# Designing a nanobody against prefoldin subunit 4

The target, prefoldin subunit 4 from Pucciniales: MRMLHSSAADEPEVEVNQADQANINRFSNLNVQYEELEAKLQAKKDELDYLSELETDLMMLDDDELVMYKLETSLVHMTPAKATELNERNQKKLSDTVDRLQADLEKCDEEMSQLKKLLYKKFGNTINLERNEPA

The starting nanobody: EVQLQESGGGLVQAGGSLRLSCAASGSISGVLFEGWYRQAPGKQREVVAVIFTNGFTIYVDSVKGRFTISRDNAKNTVYLQMNSLKPEDTAVYYCNVNFQSSGGTGEWGKGTLVTVSS

Folding the sequences together gives this model.
């Protein structure tokens, strides 16, 4: 089986050149980059969801109670009003980060799609006589 | 949704051989090409070999003549035959499937570890 693609048969008129290998290398790098960006985007979306839930919880507290709010790496006691203000700032920063990551993914996907078309046009349709019968 | 499962990794002496398998389950309609990637400790993942649906193959220079990618269409399985293995081939090997349709990076397997001892 394995044998159809190990290509004992003559290659058609298409040859692999340095530009072709550069294109597959570029695609491969974008392929990995896309995976990393997608994971980062999901993590940031999850964090944003947490801040949205926290905002709701803060709205239900009495102004007289202190809450512990995460500031950088520490938990700090503050009023719910102050925590809400900080939470809104953090939501805005995080939302901006999410928007930037989404734009980066879109650019990555666009270039990958262009490279897919290029590689398929040159290599994907050059052999019309595939053999499904083993030797 | 397609799910990919790699197998065949393990420990082997330099000069030895291994055959990796990537079995696909689910819908594989519209596959454009499939590939093997690897990630060595502390390095970025890199392409090793690509196979197109028409059987054409592309290899990175460091594995040409030693590695062979192939496909068994009846089993929806892609193979990587690795011969004359070197310690620098030590890595986690991942398979990846790319579809003709627009969007996304396709599907990735979870990886299989290959260790080549000197």
């Amino acid at each position: 089986m394995r044998m159809l693609h190990s290509s004992a048969a003559d290659e058609p008129e298409v040859e692999v050149n340095q530009a072709d290998q550069a294109n597959i290398n570029r695609f491969s790098n974008l392929n990995v980059q896309y995976e990393e960006l997608e994971a980062k985007l999901q993590a940031k979306k999850d964090e944003l969801d947490y801040l949205s839930e926290l905002e709701t919880d803060l709205m239900m507290l009495d102004d007289d109670e202190l809450v512990m709010y995460k500031l950088e790496t520490s938990l700090v006691h503050m009023t719910p009003a102050k925590a809400t203000e900080l939470n809104e700032r953090n939501q805005k920063k995080l939302s901006d980060t999410v928007d930037r990551l989404q734009a980066d993914l879109e650019k990555c996907d666009e270039e990958m799609s262009q490279l897919k078309k290029l590689l398929y046009k040159k290599f994907g349709n050059t052999i019309n006589l595939e053999r499904n019968e083993p030797a | 949704e397609v799910q990919l499962q790699e197998s065949g990794g393990g420990l082997v002496q330099a000069g030895g051989s291994l055959r990796l398998s990537c079995a696909a389950s689910g819908s594989i309609s519209g596959v454009l090409f499939e590939g093997w990637y690897r990630q060595a400790p502390g390095k970025q993942r890199e392409v090793v070999a690509v196979i197109f649906t028409n059987g054409f193959t592309i290899y990175v220079d460091s594995v040409k003549g030693r590695f062979t990618i192939s496909r068994d269409n009846a089993k929806n399985t892609v193979y990587l035959q690795m011969n004359s293995l070197k310690p620098e081939d030590t890595a986690v090997y991942y398979c990846n499937v790319n579809f003709q349709s627009s969007g996304g990076t396709g599907e990735w397997g979870k990886g299989t570890l290959v260790t080549v001892s000197s």

The site lies mainly on two helical stretches of the target, Ile24 to Glu38 and Asp109 to Gly124, with loop residues such as Val16 at its edge. Numbering is sequential along each chain, not by an antibody scheme, and every replacement is in the binder. All structures and outcomes here are computed, and none has been tested experimentally.

## Round 1: glutamate in place of Thr53

Thr53, in CDR2, has no steady target contact. With glutamate, predicted affinity about matches the starting design, which remains the current lead. The pose shifts and Glu53 only grazes target Asn128, apparently adding little.

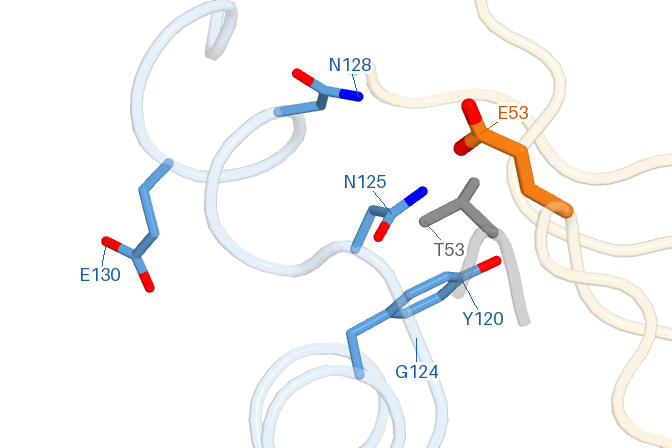
Glutamate in place of Thr53 near target Asn125 and Asn128, with the old side chain gray, the new one orange and target residues blue. Only one of the repeated predictions is pictured each time, with dashes for its possible hydrogen bonds; a bond that most other predictions lack is treated as absent in the text.

## Round 2: isoleucine in place of Thr105

Thr105, in CDR3, hydrogen-bonds to the side chain and backbone of target Asn31 and packs against Tyr34. The variant shows a large predicted loss in affinity and has no reliable pose. Isoleucine keeps threonine's branching but lacks its hydroxyl, so this spot probably needs a polar group.

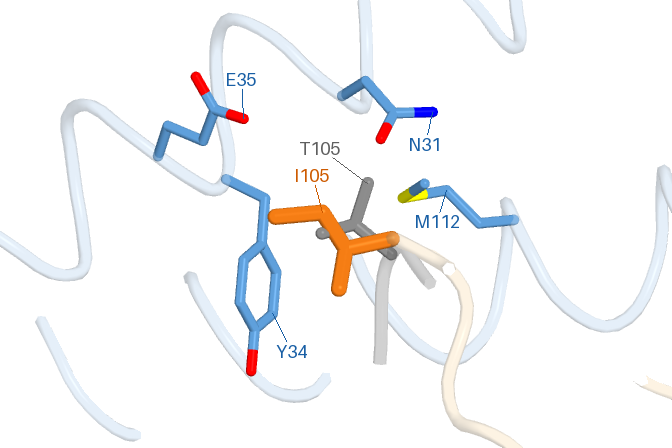
Isoleucine in place of Thr105, with target Asn31 and Tyr34.

## Round 3: methionine in place of Asn54, lysine in place of Gly55

Asn54 hydrogen-bonds to target Thr126 and the backbone of Phe123 and Gly124; Gly55 makes no steady contact. Together the replacements produce far looser predicted binding, with no dependable pose. Losing the amide or glycine's backbone freedom could each be responsible.

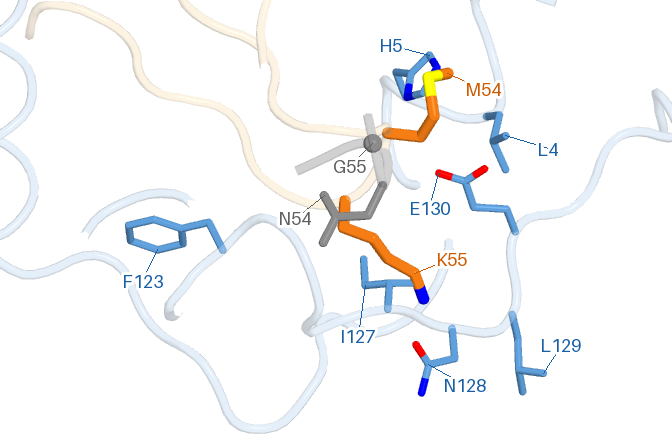
Methionine in place of Asn54 and lysine in place of Gly55, overlaid on the earlier pose near target Phe123 and Ile127.

## Round 4: glycine in place of Asn96

Asn96, at the base of CDR3, hydrogen-bonds to target Asn31. With glycine, the binder is expected to hold on more loosely than the current lead, and its placement is uncertain. Removing the amide likely costs that bond.

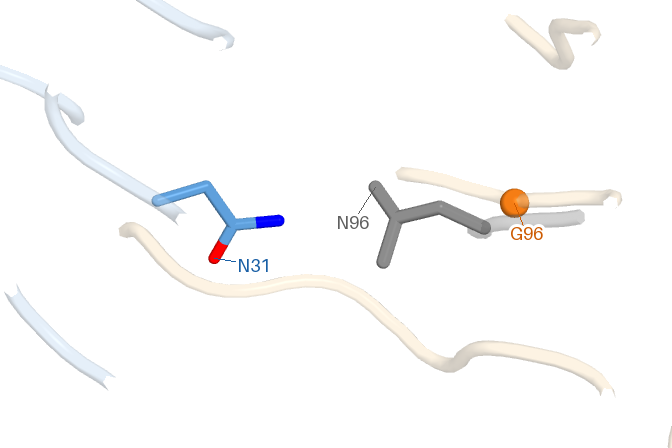
Glycine in place of Asn96, with target Asn31.

## Round 5: arginine in place of Phe56, glutamine in place of Gly104

Phe56 rests on target Val16 and Phe123, while Gly104's backbone hydrogen-bonds to Asp109. Predicted affinity decreases, and no trustworthy pose emerges. Arginine may suit the greasy patch poorly, or glutamine may distort CDR3; the pairing cannot separate them.

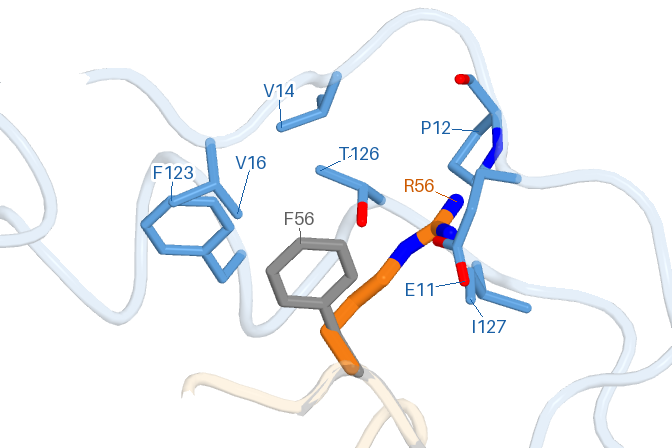
Arginine in place of Phe56, overlaid on the earlier pose near target Val16 and Phe123.

## Round 6: phenylalanine in place of Leu32

Leu32, in CDR1, packs against target Lys116 and Tyr120. Phenylalanine gives a predicted gain in affinity and becomes the current lead.

In a shifted pose, the ring keeps both contacts and adds target Leu119, while the backbone of binder Ser102 gains a hydrogen bond to Lys116. The larger side chain probably covers this hydrophobic helix face better.

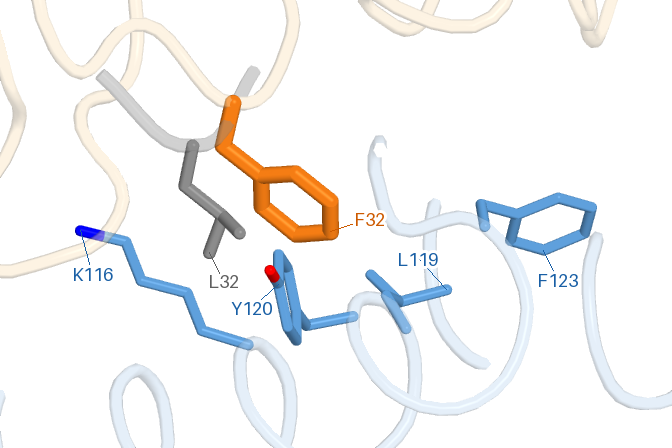
Phenylalanine in place of Leu32, with target Lys116, Leu119 and Tyr120.

## Round 7: phenylalanine in place of Ile58

Ile58, in CDR2, lies against target Val16 and Ile24. Phenylalanine produces tighter modelled binding and is carried forward.

The ring touches target Gln21 and Ile24, and the pose shifts, bringing binder Phe32 onto target Phe27. Binder Tyr37 loses its hydrogen bond to target Ser28, and binder Val50 leaves Ile24. The gain may therefore reflect the overall seating as much as the ring itself.

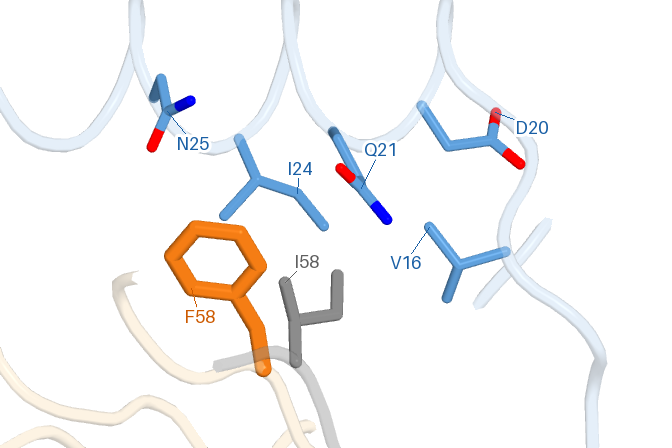
Phenylalanine in place of Ile58, with target Val16, Gln21 and Ile24.

## Round 8: serine in place of Thr53

Thr53 now just brushes target Phe123 and Gly124. With serine, the binder is predicted to hold on about as tightly, so threonine stays. Ser53 has no steady contact, again suggesting a peripheral position.

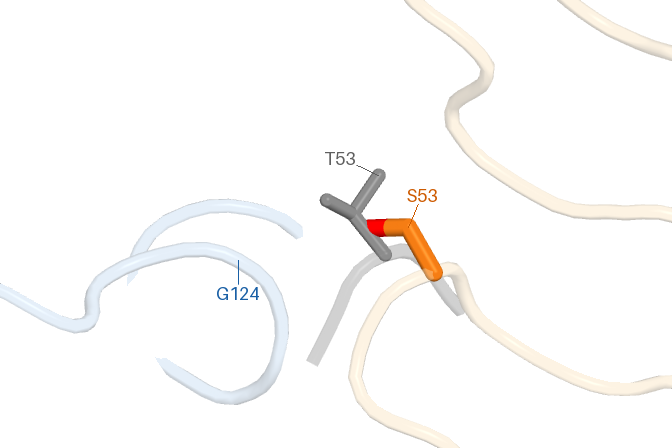
Serine in place of Thr53, with target Gly124.

## Round 9: histidine in place of Phe32

Phe32 contacts target Phe27, Lys116, Leu119 and Tyr120. Predicted affinity falls sharply with histidine, leaving no reliable pose. Since leucine and phenylalanine both fit, the likely requirement is hydrophobicity, which histidine's polar ring supplies poorly.

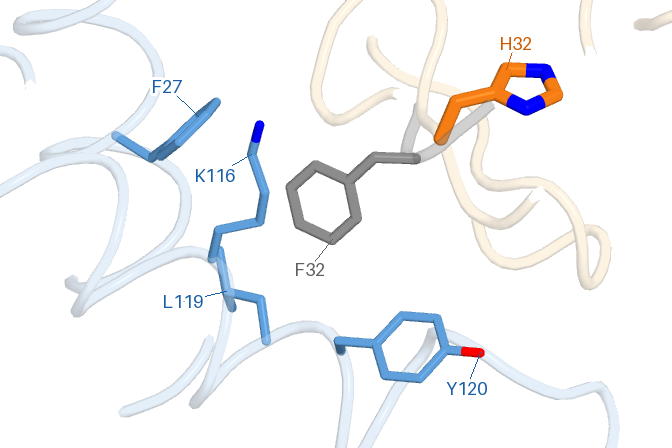
Histidine in place of Phe32, overlaid on the earlier pose near target Phe27, Leu119 and Tyr120.

## Round 10: tyrosine in place of Phe56

Phe56 here touches target Val14, Val16 and Phe123. Tyrosine brings essentially no change in predicted affinity and is not kept. It retains Val16 and Phe123, so the shared ring probably does the work.

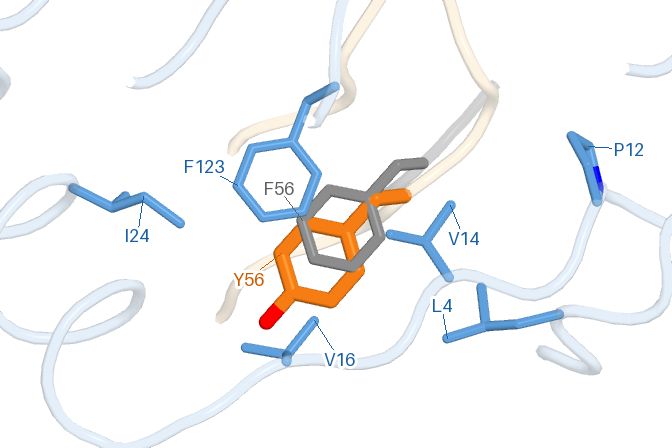
Tyrosine in place of Phe56, with target Val14, Val16 and Phe123.

## Round 11: glutamine in place of Gly55, leucine in place of Gln100

Gly55 has no steady contact, and Gln100 leans on target Tyr120. The pair produces much looser computed binding and an unresolved pose. As in round 3, a side chain at 55 might strain the CDR2 turn, but neither round isolates it.

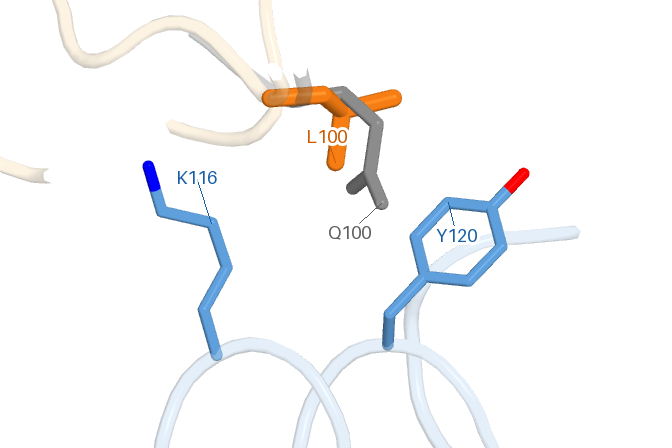
Leucine in place of Gln100, overlaid on the earlier pose near target Lys116 and Tyr120.

## Round 12: valine in place of Phe33, arginine in place of Thr105

Phe33 packs against target Phe27. Thr105 hydrogen-bonds to target Asn31 and touches Tyr34 and Glu35. With both replacements, the binder is predicted to hold on more tightly, making this the current lead.

Val33 still reaches Phe27. Arg105 gives up Asn31 but keeps Tyr34 and forms a salt bridge with target Glu38. The backbone of binder Ser101 now bonds to target Lys116, and that of Gly103 to Ser113 and Lys116, while Ser102 loses its bond and Phe32 leaves Phe27. Charge pairing is a plausible contributor, though neither replacement is tested alone.

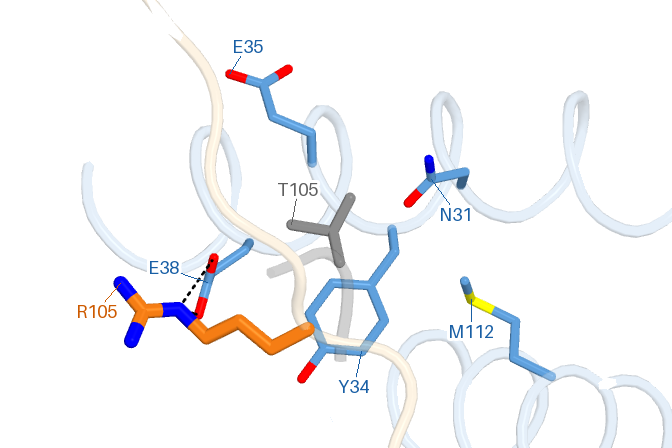
Arginine in place of Thr105, with target Asn31, Tyr34 and Glu38.

## Round 13: glutamine in place of Phe99

Phe99 hydrogen-bonds to target Lys116 through its backbone. Predicted affinity roughly matches the current lead, which stands. Gln99 makes the same bond while neighboring contacts reshuffle, suggesting that the main chain is what counts here.

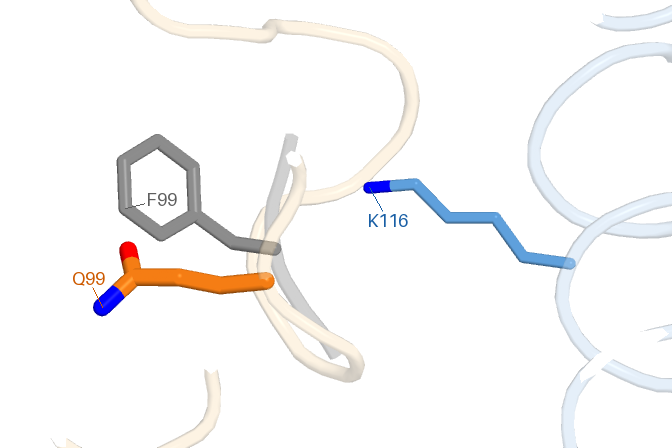
Glutamine in place of Phe99, with target Lys116.

## Round 14: tryptophan in place of both Phe56 and Thr57

Phe56 sits on target Val16 and Phe123; Thr57 has no steady contact. The variant shows a large predicted loss in affinity and cannot be placed with confidence. Adjacent bulky rings may crowd CDR2, but either could be the cause.

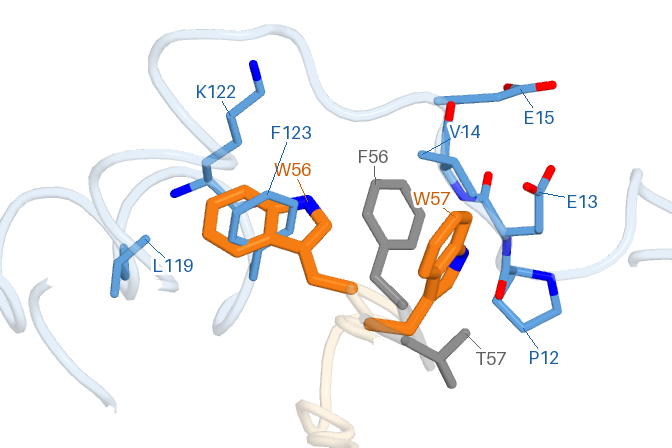
Tryptophan in place of Phe56 and Thr57, overlaid on the earlier pose near target Val14 and Phe123.

## Round 15: leucine in place of Arg105

Arg105 lies along target Tyr34 and pairs with Glu38. Leucine produces far looser predicted binding, without a dependable pose. Threonine and arginine both work here while isoleucine and leucine fare badly, which points to a need for polar bonding.

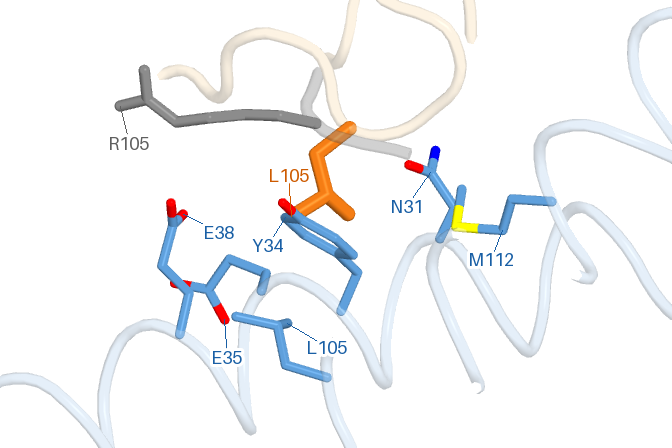
Leucine in place of Arg105, overlaid on the earlier pose near target Tyr34 and Glu38.

## Round 16: alanine in place of Thr57

Thr57 makes no steady target contact. With alanine, the binder is expected to hold on about as tightly, and the current lead stays. Ala57 also stays clear of the target. Contacts appear elsewhere, including binder Thr53 with the backbone of target Asn125, without evident benefit.

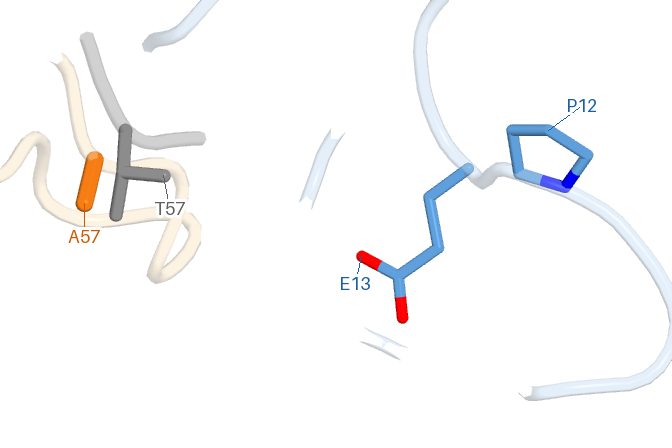
Alanine in place of Thr57, with target Pro12 and Glu13.

## Round 17: valine in place of Thr57

Valine swaps the hydroxyl of Thr57, which lacks a steady target partner, for a methyl. Predicted affinity is about level, so threonine remains. Val57 finds no partner either, suggesting that small side chains are interchangeable here.

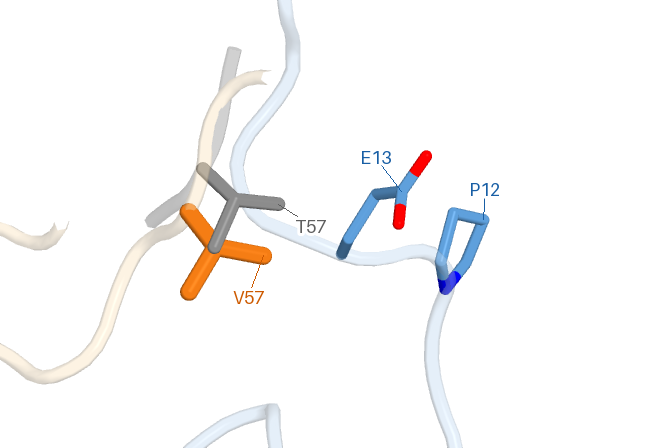
Valine in place of Thr57, with target Pro12 and Glu13.

## What this target wants from a binder

The best design comes from round 12 and carries Phe32, Val33, Phe58 and Arg105. Its predicted binding is far better than the start's, with moderate confidence in the interface.

Its sequence: EVQLQESGGGLVQAGGSLRLSCAASGSISGVFVEGWYRQAPGKQREVVAVIFTNGFTFYVDSVKGRFTISRDNAKNTVYLQMNSLKPEDTAVYYCNVNFQSSGGRGEWGKGTLVTVSS

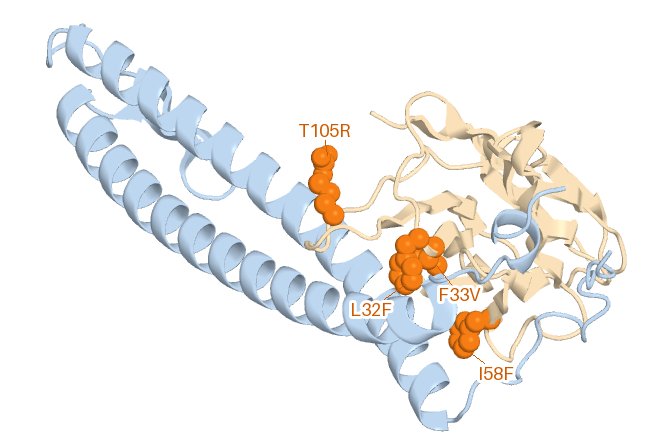
The final complex, with the target pale blue, the binder pale orange and side chains that differ from the start as orange spheres.

The predictions favor hydrophobic cover for the target's greasy patches: binder Phe32 on Leu119 and Tyr120, Phe58 on Ile24, and phenylalanine or tyrosine at 56 on Val16 and Phe123. Binder Phe52 and Val33 extend that cover, and framework residues Tyr37, Arg45, Val47 and Trp108 lie along the target helix from Ser28 to Glu35.

They also favor polar partners: binder Asn96 for target Asn31, a polar side chain at 105 such as arginine reaching Glu38, and a CDR3 backbone that bonds to target Asp109, Ser113 and Lys116. Binder positions 53, 57 and 99 tolerate the single replacements tried.

The modelled results argue against histidine at 32, glycine at 96 and aliphatic side chains at 105. Changing Asn54, Gly55, Gln100 or Gly104, or putting arginine at 56 or tryptophan at 56 or 57, also looks risky, though that evidence comes only from paired replacements.